Reading a Minibinder's Interface with a Mycobacterial Monooxygenase

Our starting design is a 71-residue helical minibinder that lies across the helices and strands of a Mycobacteriaceae monooxygenase. Every structure and every change in binding here comes from computation, with nothing measured.

Target: MSEPIVFINVFELAADKVDAFLAGWRKRAEFMAAQPGFVSFRIHRAVVPGARFQLVNVATWESIEALTTATGDDRFQAMIRDAAAEFDAIAYPAVYEVALEV

Starting binder: SIVEKIIELAKETLKKAQKMLKAVKESGDKSAEAKKLIKELEKIEIDSILIQFEFQQNPPLVKALKKAEAQ

A model of the two together, with the target as the first chain:
Amino acid sequence: MSEPIVFINVFELAADKVDAFLAGWRKRAEFMAAQPGFVSFRIHRAVVPGARFQLVNVATWESIEALTTATGDDRFQAMIRDAAAEFDAIAYPAVYEVALEV
Amino acid sequence: SIVEKIIELAKETLKKAQKMLKAVKESGDKSAEAKKLIKELEKIEIDSILIQFEFQQNPPLVKALKKAEAQ
Repeated sequence: MSEPIVFINVFELAADKVDAFLAGWRKRAEFMAAQPGFVSFRIHRAVVPGARFQLVNVATWESIEALTTATGDDRFQAMIRDAAAEFDAIAYPAVYEVALEV
Repeated sequence: SIVEKIIELAKETLKKAQKMLKAVKESGDKSAEAKKLIKELEKIEIDSILIQFEFQQNPPLVKALKKAEAQ
């Protein structure tokens, strides 16, 4: 049994584009939720208007392979490319495991 | 373009790493060497997907690279 893996994607975009970006996020979320090994996600919006990183998505997957298979899917890749171009958004993803939990 | 070629190479690398991981895990080999290989392959998986993300989700980087390529 593989350890759960956490995918964190940090988005840099103009604050006035956040609502529209989130509206489009639902389709991507629905796609990912149907993929094998998906556990959960939660996208967070900045509470300070001037924040550089307006959105942060935290997703949990059952394994690295589940994460890489789902995110490597051409359909998903096209969705994230189109969203980045539409909103002039830059994403900074990384992969984590739980190091400490209280 | 060079961007498209890099993405395609990263996709091929991901698929190969996944295939090798499946083979090692199915072998039942639990030696220190096998565990180390699994870790290395998982790192390659992650790096390959992050490369794809960088080019899919960083339009300014892609634009800069395409501009340089056109010169």

The binder's second helix supplies most of the contacts, running from target I64 toward target A91. The first helix lies beside target T68, T69 and D74, and the third begins near target A84 and I90. Each variant is built on the running best, and mutations are always in the binder.

We begin with I49N and Q56H, both in the second helix. I49 rests on target T68 and T71, while Q56 hydrogen-bonds to target Q77 and leans on I80 and R81. Is this variant worse at binding than the running best?

Prediction: No, it's better, and both mutations are carried forward. N49 hydrogen-bonds to target T71, and H56 keeps the glutamine's contacts while adding packing against target Q77. Either could be responsible.

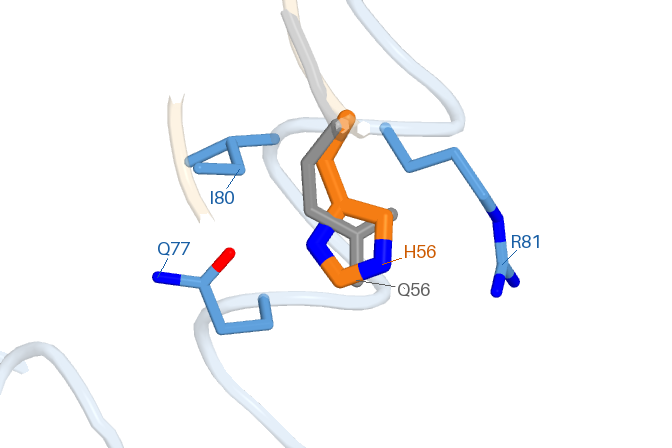
Q56H beside target Q77, I80 and R81, with the old side chain gray, the new one orange and target residues blue. These views use one predicted model apiece and draw its polar contacts as dashes; the text counts only contacts that most of the models share.

Take E45Q with L50D. E45 touches target I64 and hydrogen-bonds to T68, and L50 covers target P93 and A94. Does this variant hold onto the target as well as before?

Prediction: No, it holds on far less well. Q45 keeps the hydrogen bond, but D50 finds no steady partner. A carboxylate facing a nonpolar strand surface is the likelier culprit, though the pairing prevents certainty.

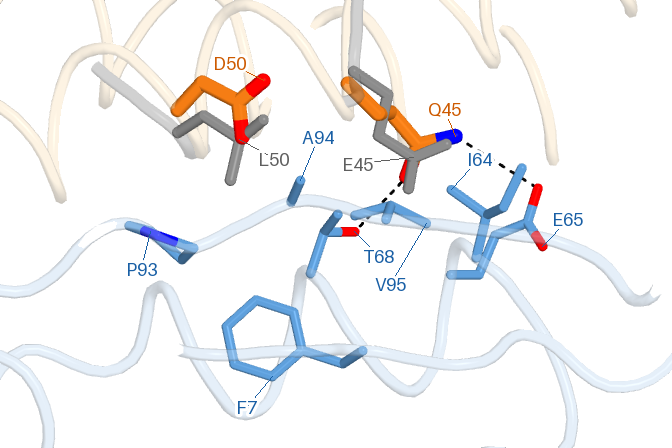
E45Q and L50D with target I64, T68, P93 and A94.

F53, in the second helix, nestles among target F7, T71, F76, I80 and P93. Is binding enhanced by F53D?

Prediction: No, greatly diminished. D53 hydrogen-bonds to target Q77 but retains only P93 of its old partners. That bond apparently cannot repay the removal of an aromatic ring from a largely hydrophobic pocket.

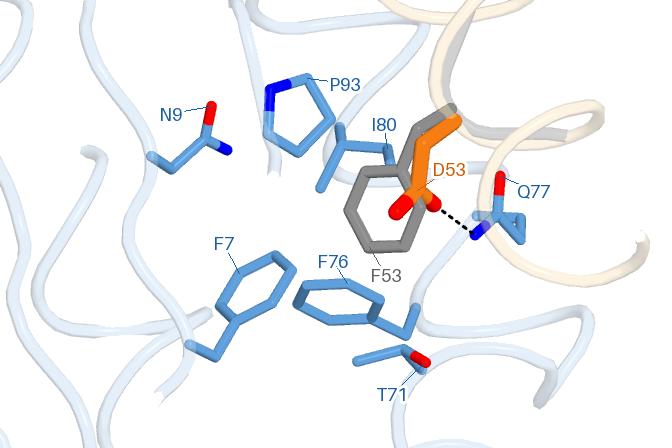
F53D among target F7, T71, F76, Q77, I80 and P93.

Now E45D joins Q57H. E45 sits on target I64 and T68. Q57 hydrogen-bonds to target N9, touches I80 and A91, and forms a backbone-to-backbone hydrogen bond with A91. Would you call this variant a gain or a loss for binding?

Prediction: Seemingly a large loss. The model cannot place this binder with confidence, so we have no contacts to explain the result or divide the blame.

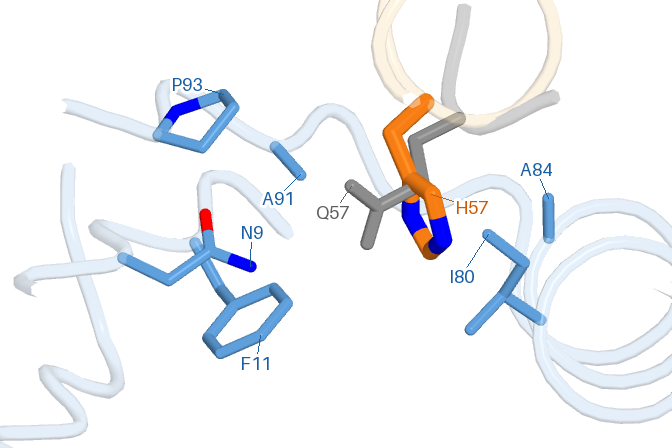
Q57H with target N9, I80 and A91.

N49I restores the original isoleucine, and Q52M comes with it. N49 touches target T68 and hydrogen-bonds to T71, while Q52 only grazes target G72 and Q77. Does this pair compromise binding?

Prediction: No, it's an improvement, and both mutations stay. I49 rests on target T68, and M52 packs against target Q77. Elsewhere, binder K25 gains a salt bridge with target E65, and binder E45 ends up near that same acid. Methionine's flexible, nonpolar reach may help, but its share is not isolated.

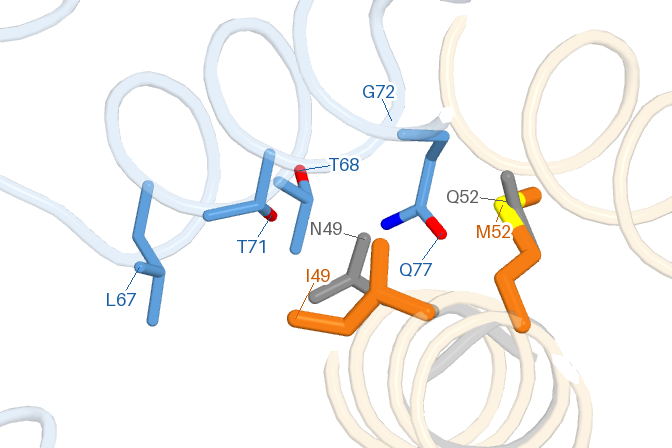
N49I and Q52M near target T68, T71, G72 and Q77.

Consider Q57V alone, at the glutamine that bonds to target N9 and A91. Is its effect on affinity enhancing, neutral or detrimental?

Prediction: Strongly detrimental. V57 keeps the backbone bond and touches target A84, but loses N9 and I80, while binder N58 leaves target I90. A short, branched side chain probably lacks the reach and polar tip that suit this site.

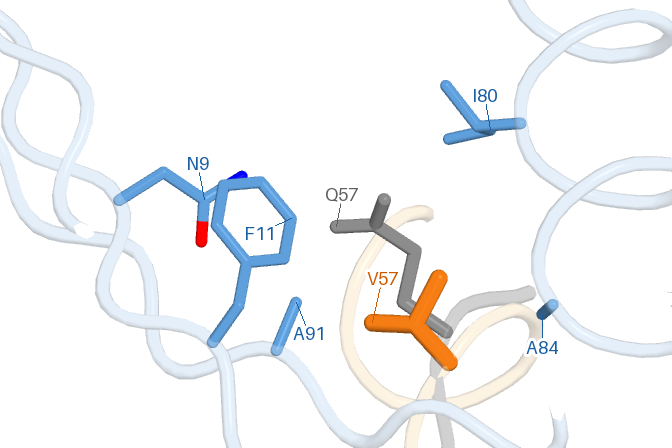
Q57V with target N9, I80, A84 and A91.

In the first helix, K25 forms a salt bridge with target E65. Is the K25I variant worse at binding than the running best?

Prediction: Yes, far worse. I25 makes no lasting contact with the target, which suggests that the positive charge beside E65 is valuable.

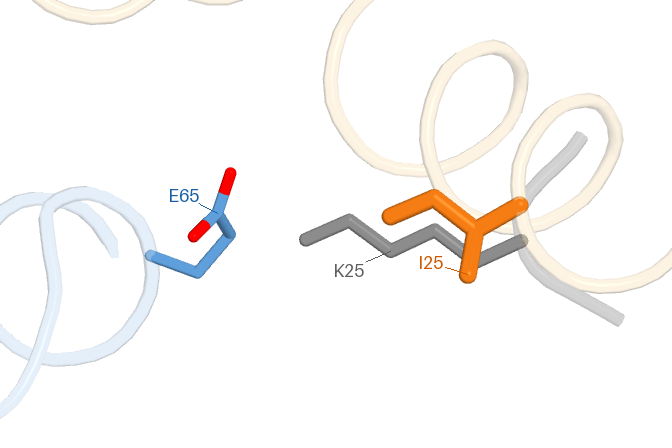
K25I opposite target E65.

Also in that helix are K11E and L14A. K11 pairs with target D74, and L14 brushes target T68 and G72. Does this variant grip the target as well as before?

Prediction: No, it grips less well. E11 puts acid beside acid, A14 falls out of contact, and binder K25 loses its bridge. Repulsion from target D74 is plausible, though the smaller alanine may also matter.

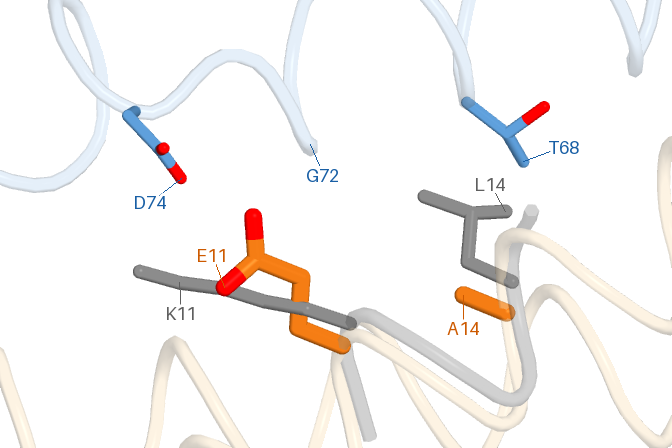
K11E and L14A near target T68, G72 and D74.

I46, in the second helix, lies against target I64 and V95. Is binding enhanced by I46S?

Prediction: No, sharply diminished, and no trustworthy bound arrangement emerges. We can only infer that a small polar serine leaves this greasy patch poorly covered.

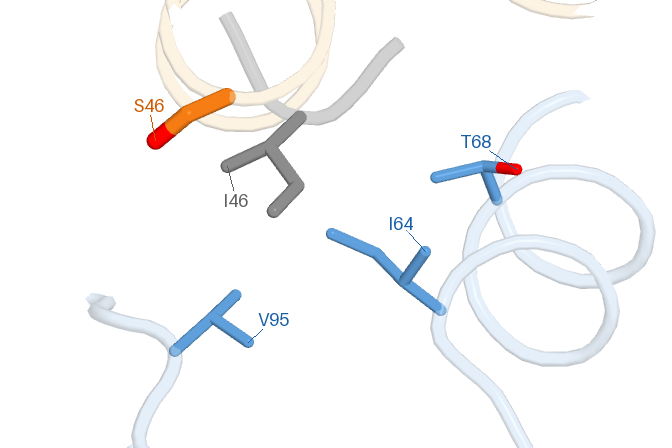
I46S with target I64, T68 and V95.

Next come H56K and Q57M. H56 contacts target Q77, I80 and R81, and Q57 bonds to target N9 and A91. In your view, is this a gain or a loss for binding?

Prediction: Seemingly a heavy loss. K56 still bonds to target Q77 but leaves R81. M57 spreads over target F11, A83, A84, A89 and A91, giving up N9, and the binder's K25 bridge disappears. Wider nonpolar contact may be a poor trade for those polar pairings.

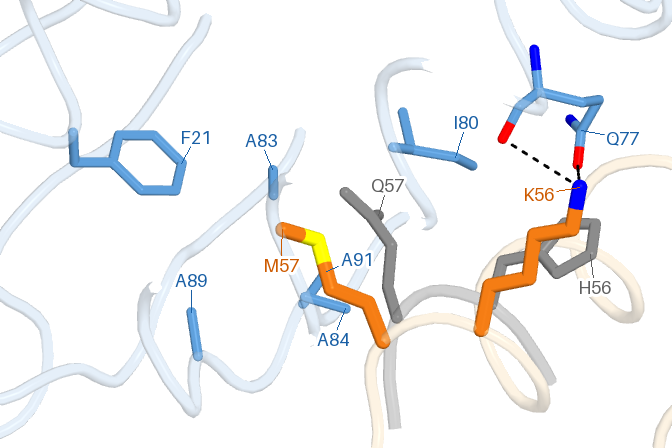
H56K and Q57M with target Q77, I80, A83, A84, A89 and A91.

P59 opens the third helix and touches target A84. Does P59T compromise binding?

Prediction: No, it roughly matches the running best, which we keep. T59 has no steady partner, and binder Q57 loses target N9 and I80, while binder L14, E45 and I49 gain packing. These shifts may cancel, so the N9 bond alone does not seem decisive.

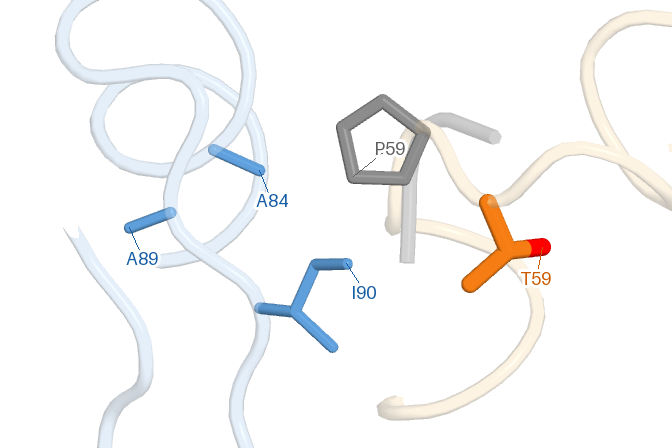
P59T near target A84, A89 and I90.

Q18, in the first helix, hydrogen-bonds to target T68 and T69. How would you classify Q18F for affinity: enhancing, neutral or detrimental?

Prediction: Detrimental. F18 lies against both threonines but cannot hydrogen-bond as the amide did. Their hydroxyls seem to prefer a polar partner.

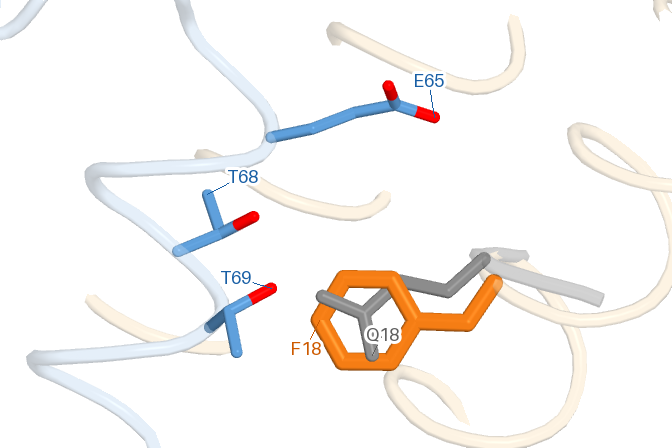
Q18F beside target E65, T68 and T69.

Suppose we combine H56N and P59H. H56 lies along target Q77, I80 and R81, and P59 meets target A84. Is this variant worse at binding than the running best?

Prediction: Yes, worse. N56 hydrogen-bonds to target Q77 and R81, and H59 hardly reaches target I90. Between them, binder Q57 loses its bonds to target N9 and A91, which may outweigh the new bond.

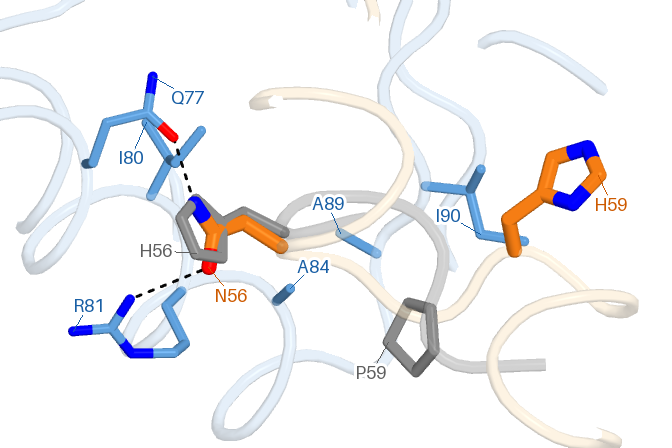
H56N and P59H with target Q77, R81, A84 and I90.

K25Y and M52V change the lysine paired with target E65 and the methionine on target Q77. Does this variant still hold on as well as before?

Prediction: No, less well. V52 still touches target Q77, but Y25 only skims target M1 and S2. As with K25I, the missing salt bridge is a reasonable suspect.

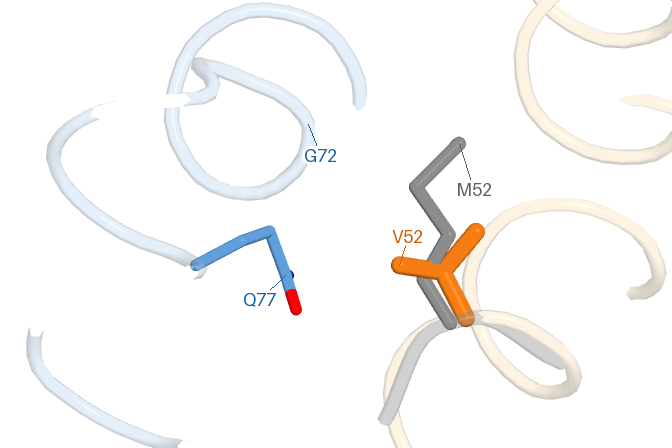
M52V near target G72 and Q77.

Now take M52N with P59D, where the old residues touch target Q77 and A84 respectively. Is binding enhanced?

Prediction: No, diminished. N52 stays on target Q77, D59 has no stable contact, and binder Q57 loses target I80 and its backbone bond to A91. That disturbance could explain the decline, though we cannot assign it to either mutation.

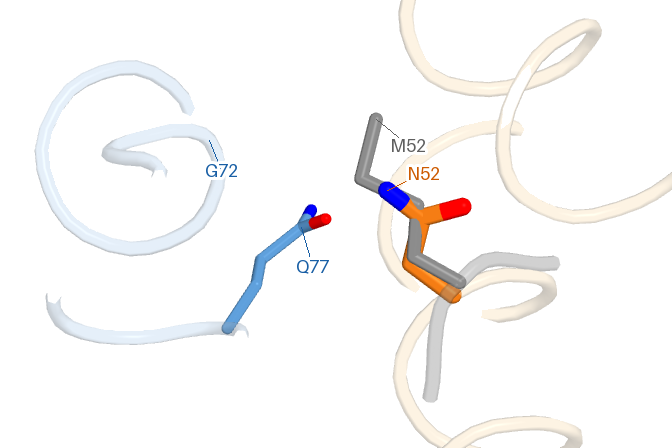
M52N near target G72 and Q77.

M52I is paired with Q57H. M52 rests on target Q77, and Q57 bonds to target N9 and A91. Is this a gain or a loss for binding?

Prediction: Seemingly a large loss. I52 keeps its partner. H57 retains the A91 backbone bond, touches target F11, I80 and A84, and bonds to the backbone of target A89, but loses N9. The result fits a preference for glutamine here, although histidine is never tried alone.

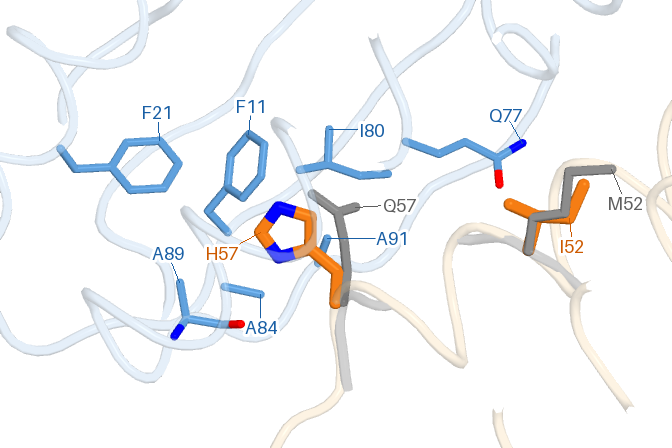
M52I and Q57H with target F11, Q77, I80, A84, A89 and A91.

L21R and I49H replace a first-helix leucine against target E65 and an isoleucine against target T68. Do they compromise binding?

Prediction: Yes, they do. R21 forms a salt bridge with target E65, but binder K25 loses its own. H49 stays on target T68, while binder E45 loses its hydrogen bond there. The arginine may merely displace an existing partner.

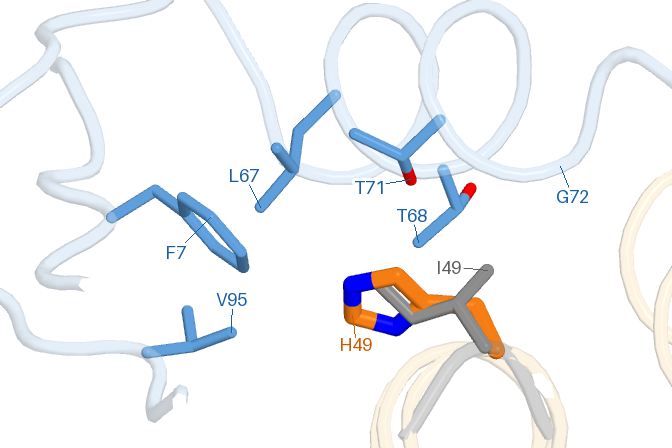
I49H among target L67, T68, T71 and G72.

E45 touches and hydrogen-bonds to target T68, and lies near target E65. Is the effect of E45M on affinity enhancing, neutral or detrimental?

Prediction: Enhancing, so this becomes the running best. M45 gives up T68 and packs against target E65. Relieving repulsion between two acids probably outweighs the lost bond. The earlier E45Q also removed the charge, but L50D could have masked any benefit.

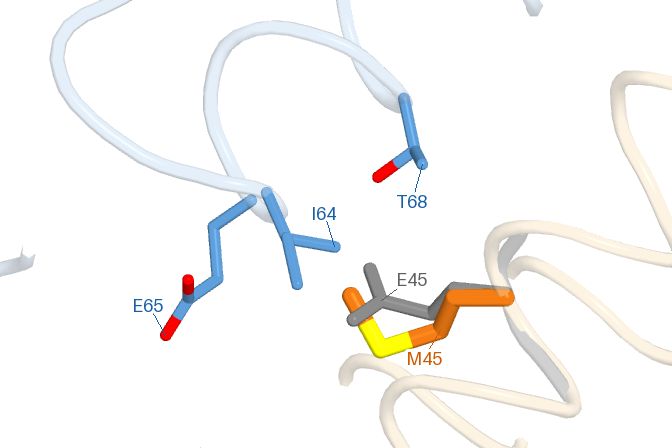
E45M with target I64, E65 and T68.

Consider Q57G with N58G. Q57 bonds to target N9 and A91, and N58, in the following loop, rests on target I90. Is this variant worse at binding than the running best?

Prediction: Yes, worse. Both glycines make only glancing contact and may loosen the backbone, although binder K63 gains a salt bridge with target D88. The contacts leave unclear why this loss is milder than that of Q57V.

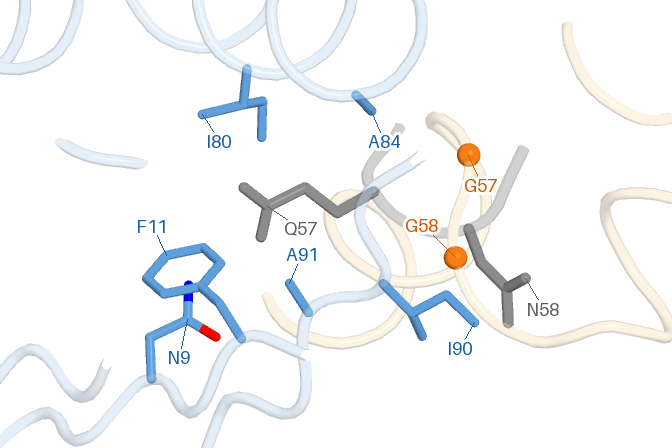
Q57G and N58G with target N9, A84, I90 and A91.

The best design overall carries E45M, Q52M and Q56H. It is predicted to bind far better than the starting design, with a confidently modelled interface.

Final binder: SIVEKIIELAKETLKKAQKMLKAVKESGDKSAEAKKLIKELEKIMIDSILIMFEFHQNPPLVKALKKAEAQ

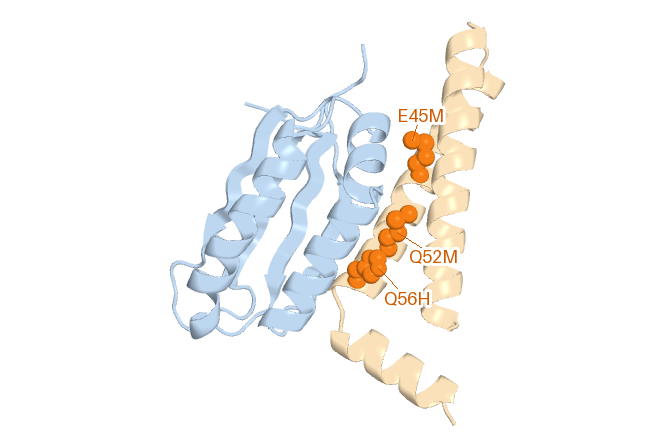
The final complex, with the target pale blue, the binder pale orange and side chains that differ from the start as orange spheres.

So what does this target want? The predictions favor a hydrophobic center on the binder's second helix: F53 in the pocket by target F7, F76 and I80, I46 on target I64 and V95, and probably L50 on target P93. They favor glutamine at 57, reaching target N9 with its backbone paired to A91. Binder M52 and H56 appear to suit target Q77, though neither is tested alone.

Around that center, the predictions favor matched polar chemistry: binder K25 opposite target E65, uncharged M45 beside that same acid, Q18 at target T68 and T69, and probably K11 opposite target D74. They argue against small polar or acidic residues in the hydrophobic center, acids facing the target's acids, and exchanging these polar partners for nonpolar bulk.